The target was a cystatin-like protein from Drosophila melanogaster.

Target sequence: MNVVKSLCILGLVLVSLIATQAADEQVVGGVSQLEGNSRKEALELLDATLAQLATGDGPSYKAINVTSVTGQVVAGSLNTYEVELDNGSDKKQCTVKIWTQPWLKENGTNIKIKCSGDDGELDRTW

Starting minibinder sequence: SEEEKEGLIEYVITIMIKIIITMIKLQKNPGSKEAKEYKRELIKLALMLITAMAELLRVDAELQ

This is the structural model for those sequences.
């Protein structure tokens, strides 16, 4: 039995154990508000991703007021932020979406930024 | 690719470790107010694990 099959069998055992221990909790696999440690990690990801965007030919944004953080399990994770971004001159209300696939060495991070008043959406992958 | 497969194996193992740690925290404090958060985290991790295993099986099959 190869490593992949062995991991998947172990994974199914773990999922079954979770079903017995957490059956009384209702969590939907769709979009959910991030709280506690998950929110903290998502805010750290936002700051790091904006910093990376600034090192290329992208804008230099700072997140100054995050009003909503949601997460969604996809191939990887998709975080959606309602956030006020400061570009050094102006502050704009924006929606930022960060999609990560941690197993990819290249193109595993995508950021989309749509701010009020802008005609288009900024879209960068690295 | 082989790199993608190896990355997914590592990711799956990482999720499994997080599950085990969270289960231990739940077992140590089953009646705490944090227990509800641990259960919600476990369900999220289970979904992440299922999704990652499906992707790993797909990538592994394509490399055969």
């Amino acid at each position: 039995m190869n490593v992949v099959k062995s991991l998947c069998i172990l994974g199914l055992v773990l999922v079954s154990l979770i079903a017995t221990q957490a059956a009384d909790e209702q969590v939907v696999g769709g979009v959910s508000q991030l709280e506690g440690n998950s929110r903290k990690e998502a805010l750290e990801l936002l700051d790091a991703t904006l910093a990376q965007l600034a090192t290329g030919d992208g804008p230099s944004y700072k997140a100054i007021n995050v009003t909503s953080v949601t997460g969604q399990v996809v191939a990887g994770s998709l975080n959606t932020y309602e956030v006020e971004l400061d570009n050094g001159s102006d502050k704009k209300q924006c929606t930022v979406k960060i999609w990560t696939q941690p197993w990819l060495k290249e193109n595993g991070t995508n950021i989309k930024i749509k701010c009020s008043g802008d005609d288009g959406e900024l879209d960068r992958t690295w | 690719s082989e790199e993608e497969k190896e990355g997914l194996i590592e990711y799956v193992i990482t999720i499994m470790i997080k599950i085990i740690i969270t289960m231990i925290k739940l077992q140590k404090n089953p009646g705490s107010k944090e227990a509800k958060e641990y259960k919600r985290e476990l369900i999220k991790l289970a979904l992440m694990l299922i999704t990652a295993m499906a992707e790993l099986l797909r990538v592994d099959a394509e490399l055969q």

All structures and outcomes here were predicted computationally, and none was verified by experiment.

## Variant 1: positions 43 and 48

The swaps I43->N and M48->L, both in binder helix 2, were expected to enhance affinity. I43 had rested against target A22, E25 and V27, whereas asparagine hydrogen-bonded to the A22 backbone and touched Q26. Leucine kept methionine's contact with target V73. Pairing with the backbone plausibly helped, though neither swap was tested alone. Both were carried forward.

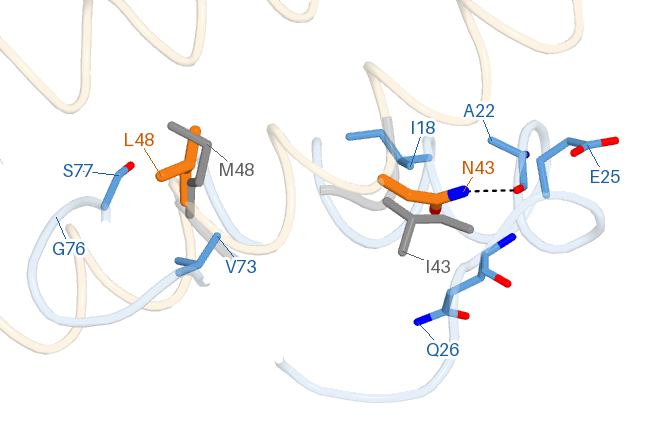
I43->N and M48->L near target A22, Q26 and V73, with old side chains gray, new ones orange and target residues blue. Each close-up shows one of several predicted models, with close polar atoms joined by dashes; the text counts only contacts that most of the models share.

## Variant 2: position 60

D60->Y, near the end of helix 2, left predicted affinity about the same. Tyrosine lay against target V4, as aspartate had, and added a hydrogen bond to target N2. A bond so near the target's terminus may be worth little. D60 stayed.

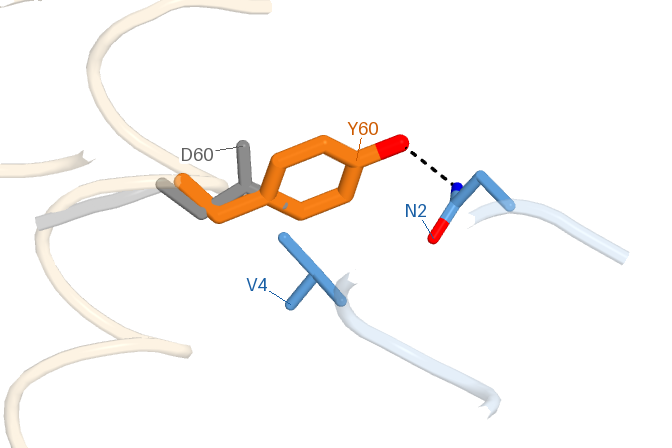
D60->Y beside target N2 and V4.

## Variant 3: positions 48 and 60

Together, L48->E and D60->E were expected to reduce affinity, and they were dropped. Binder E60 hydrogen-bonded to target N2, while E48 placed a carboxylate against the nonpolar target V73. Stripping water from that charge was a likely cost.

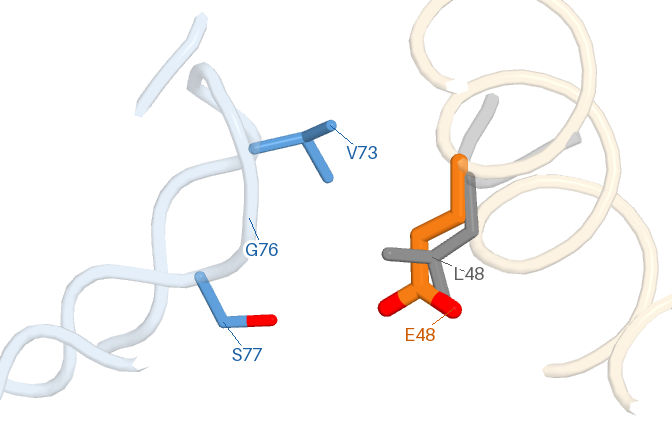
L48->E with target V73, G76 and S77.

## Variant 4: positions 8 and 37

With L8->M in helix 1 and E37->D in helix 2, predicted affinity fell. Methionine still met target W103, and position 37 had no stable target contact before or after. Binder L42 lost target A22, but the contacts gave no clear cause. Neither swap was kept.

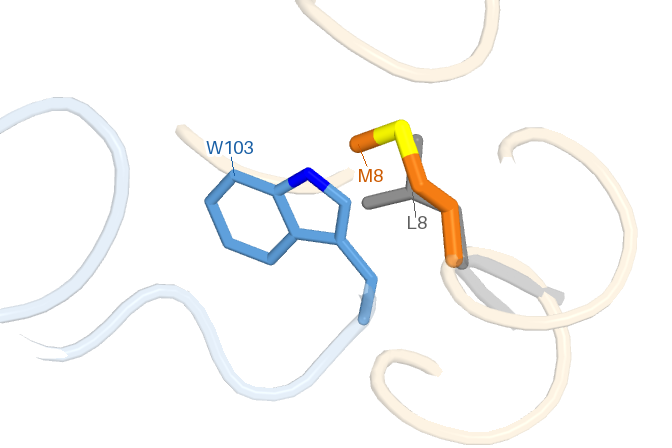
L8->M next to target W103.

## Variant 5: positions 23, 37 and 47

M23->Q, E37->N and L47->F were expected to reduce affinity as a set and were discarded. In helix 1, M23 had covered target L17 and I18; glutamine instead hydrogen-bonded to target Q21. In helix 2, F47 stayed on target V73 and N37 found no steady partner. Trading hydrophobic contact for a polar bond may have hurt.

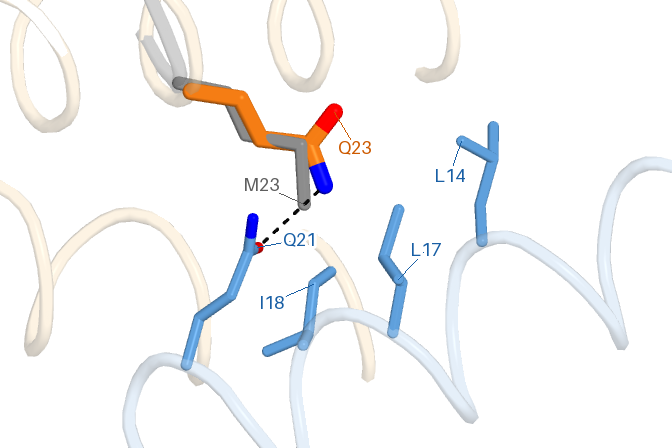
M23->Q among target L14, L17, I18 and Q21.

## Variant 6: positions 12, 19 and 60

Combining V12->I, I19->A and D60->Y was expected to enhance affinity. In helix 1, the larger I12 reached target L7, while A19 largely withdrew from target I18. Y60 again bonded to target N2. Binder M23 and L49 both gained target L14, hinting that the helices settled together better. Since D60->Y alone had been neutral, the helix 1 swaps probably mattered. All three entered the best design so far.

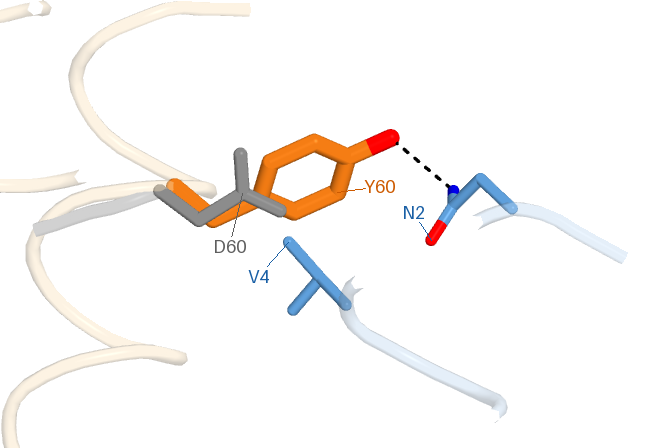
D60->Y with target N2 and V4.

## Variant 7: positions 7, 51 and 60

G7->D, T51->G and Y60->E brought a large drop in predicted affinity and were rejected. In helix 1, D7 gained a salt bridge to target K105. In helix 2, E60 lost the bond to target N2, and G51 gave up threonine's hydrogen bond to the target V74 backbone. Glycine may also have weakened the helix, though the effects could not be separated.

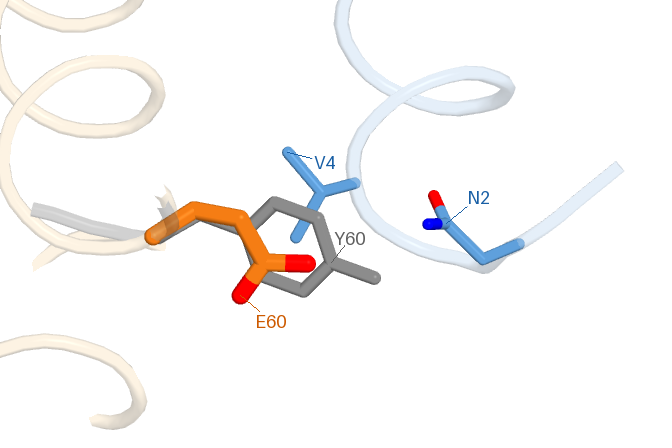
Y60->E near target N2 and V4.

## Variant 8: positions 5, 46 and 49

The swaps K5->M, A46->T and L49->R were expected to reduce affinity. M5 remained peripheral. In helix 2, A46 had fitted against target V15 and I18, and L49 against G11, L14 and V15. Now the binder shifted: T46 only grazed the target, R49 hydrogen-bonded to target T20 and the S16 backbone, and helix 1 lost contacts with target L7 and L10. The nonpolar patch probably could not accommodate the charge or bulk. None was retained.

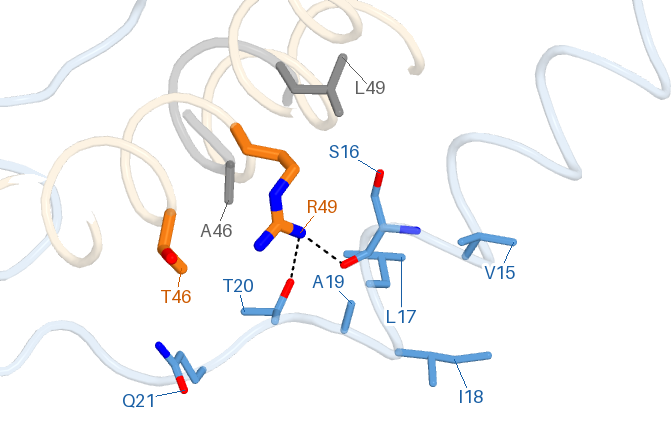
L49->R and A46->T along target V15 to Q21.

## Variant 9: position 60

Alone, Y60->E made no appreciable difference to expected affinity, and Y60 remained. Glutamate preserved both the bond to target N2 and the contact with target V4. This pointed to G7->D, T51->G or both as the trouble in variant 7.

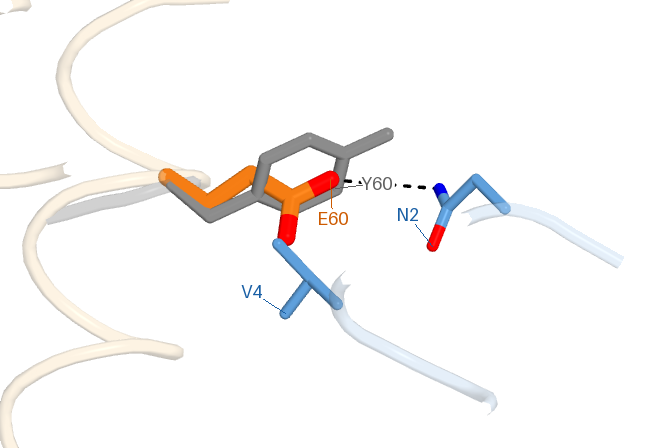
Y60->E beside target N2 and V4.

## Variant 10: position 51

T51->D in helix 2 was expected to enhance affinity. Threonine had bonded to the backbone of target V74; aspartate bonded to that of A75 and G76 and nestled against V73 and A75. A carboxylate can accept hydrogen bonds from neighbouring backbone amides, which likely suited this loop. D51 joined the best design so far.

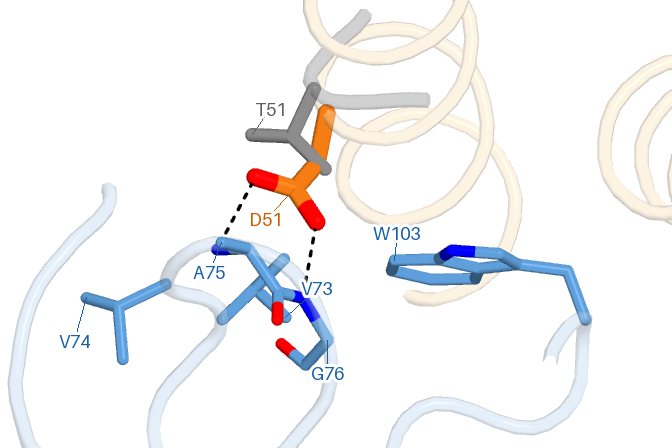
T51->D with target V73, V74, A75 and G76.

## Variant 11: position 50

After I50->F in helix 2, predicted affinity held steady. The side chain moved from target V15 to L12, apparently an even exchange of hydrophobic partners. I50 was kept.

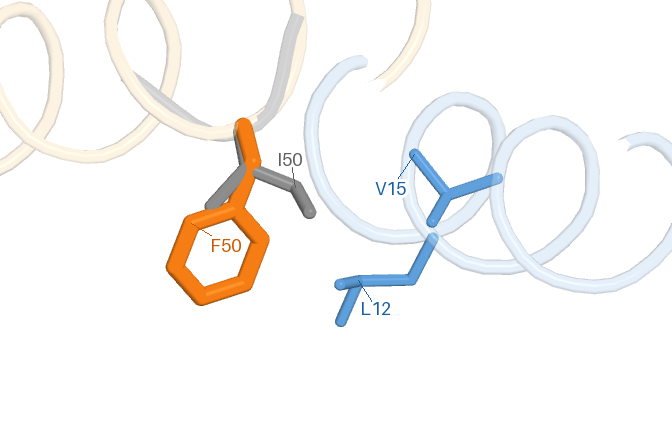
I50->F near target L12 and V15.

## Variant 12: position 11

Y11->I in helix 1 was expected to reduce affinity sharply. Isoleucine still touched target P102 and W103, but binder E4 lost target L104 and binder D51 lost target V73. A broad aromatic ring probably fitted proline and tryptophan better than a short, branched chain. Y11 stayed.

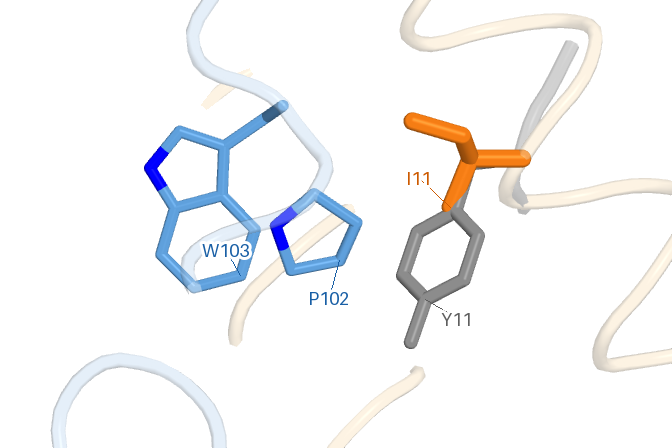
Y11->I beside target P102 and W103.

## Variant 13: position 5

The charge reversal K5->E in helix 1 was predicted to be neutral for affinity and was not adopted. Either residue merely brushed target V4, suggesting that charge mattered little here.

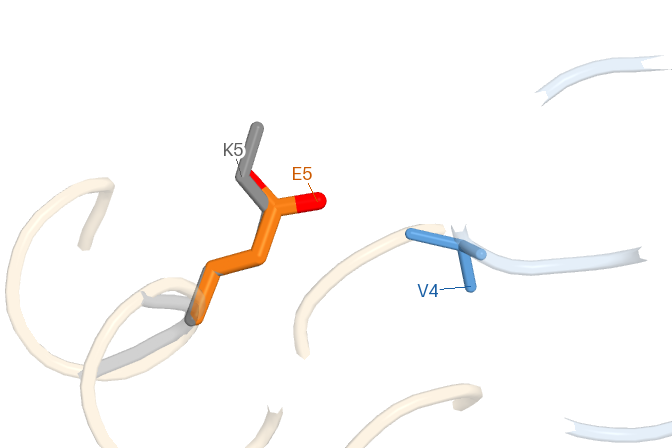
K5->E near target V4.

## Variant 14: position 13

I13->S in helix 1 left expected affinity essentially unchanged. Isoleucine only skimmed target L7 in the best design so far, as did serine, so there was presumably little to lose. I13 remained.

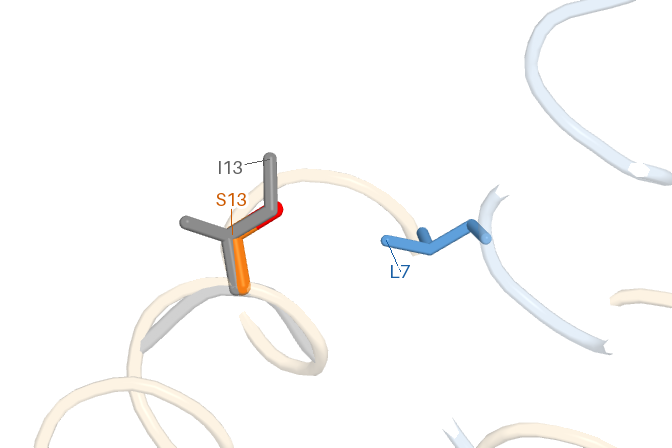
I13->S next to target L7.

## Variant 15: positions 12 and 37

Pairing I12->F with E37->S was expected to reduce affinity, and both were set aside. Binder F12 kept target L7 and reached target G11, which binder L49 lost. Position 37 stayed marginal. The ring may have crowded L49, although serine could also have destabilized helix 2.

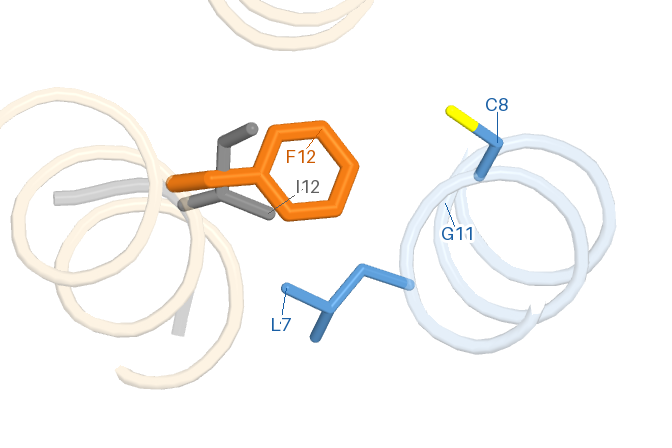
I12->F with target L7, C8 and G11.

## Variant 16: positions 43 and 48

N43->I with L48->E was expected to reduce affinity greatly. Isoleucine forfeited the hydrogen bonds that asparagine by then made to the backbone of target A22 and E25, and glutamate scarcely reached target V73. In line with variants 1 and 3, both losses plausibly contributed. Neither swap was kept.

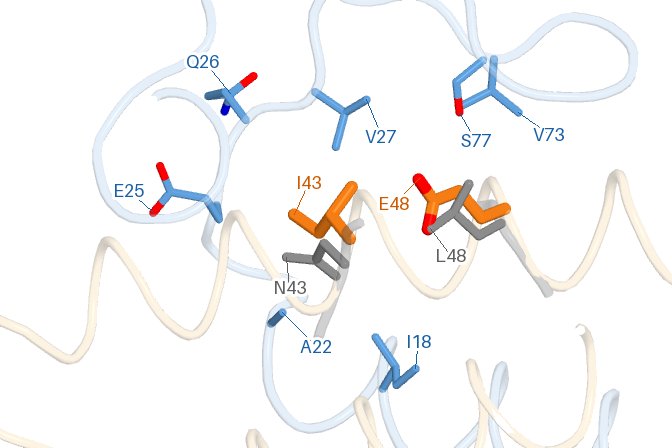
N43->I and L48->E near target A22, E25 and V73.

## Variant 17: positions 8, 20 and 56

With L8->E, I20->D and L56->Y, predicted affinity fell steeply, and the set was dropped. In helix 1, E8 stayed on target W103 and added a hydrogen bond, while D20, like isoleucine, grazed target L14. Y56 held target V4, but helix 2 lost contacts with target N2, L12 and V15. New charges near nonpolar surfaces or the bulkier tyrosine could have been responsible.

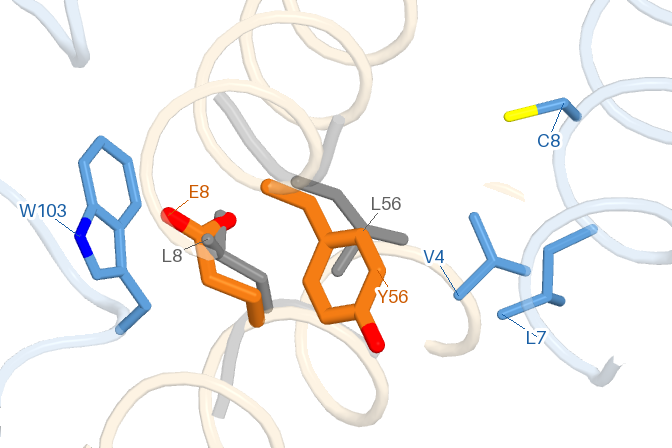
L56->Y and L8->E with target V4, L7, C8 and W103.

## Final design

The best design overall carried V12->I, I19->A, I43->N, M48->L, T51->D and D60->Y. It was expected to have far higher affinity than the start, and its interface was modelled with confidence.

Final sequence: SEEEKEGLIEYIITIMIKAIITMIKLQKNPGSKEAKEYKRELNKLALLLIDAMAELLRVYAELQ

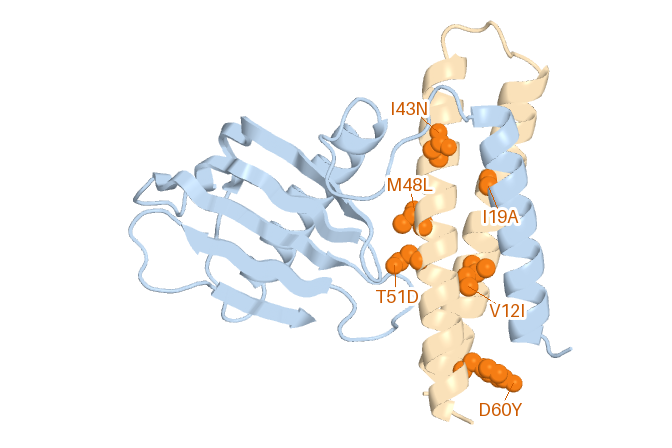
The final complex, with the target pale blue, the binder pale orange and side chains that differ from the start as orange spheres.

The predictions favored a hydrophobic binder face along the target helix from V4 to I18, including I12, M16, M23, A46, L49, I50 and M53. They also favored tyrosine at binder position 11 against target P102 and W103, with L8 alongside, and leucines at 47 and 48 against target V73. Short polar side chains suited the target's backbone: aspartate at binder position 51 for A75 and G76, and probably asparagine at 43 for A22 and E25.

Binder positions 5, 13, 50 and 60 tolerated the single swaps tried. The clearest thing to avoid was isoleucine at 11. Combined swaps argued, less directly, against charges at 8, 20, 48 and 49, glutamine at 23, phenylalanine at 12 and glycine at 51.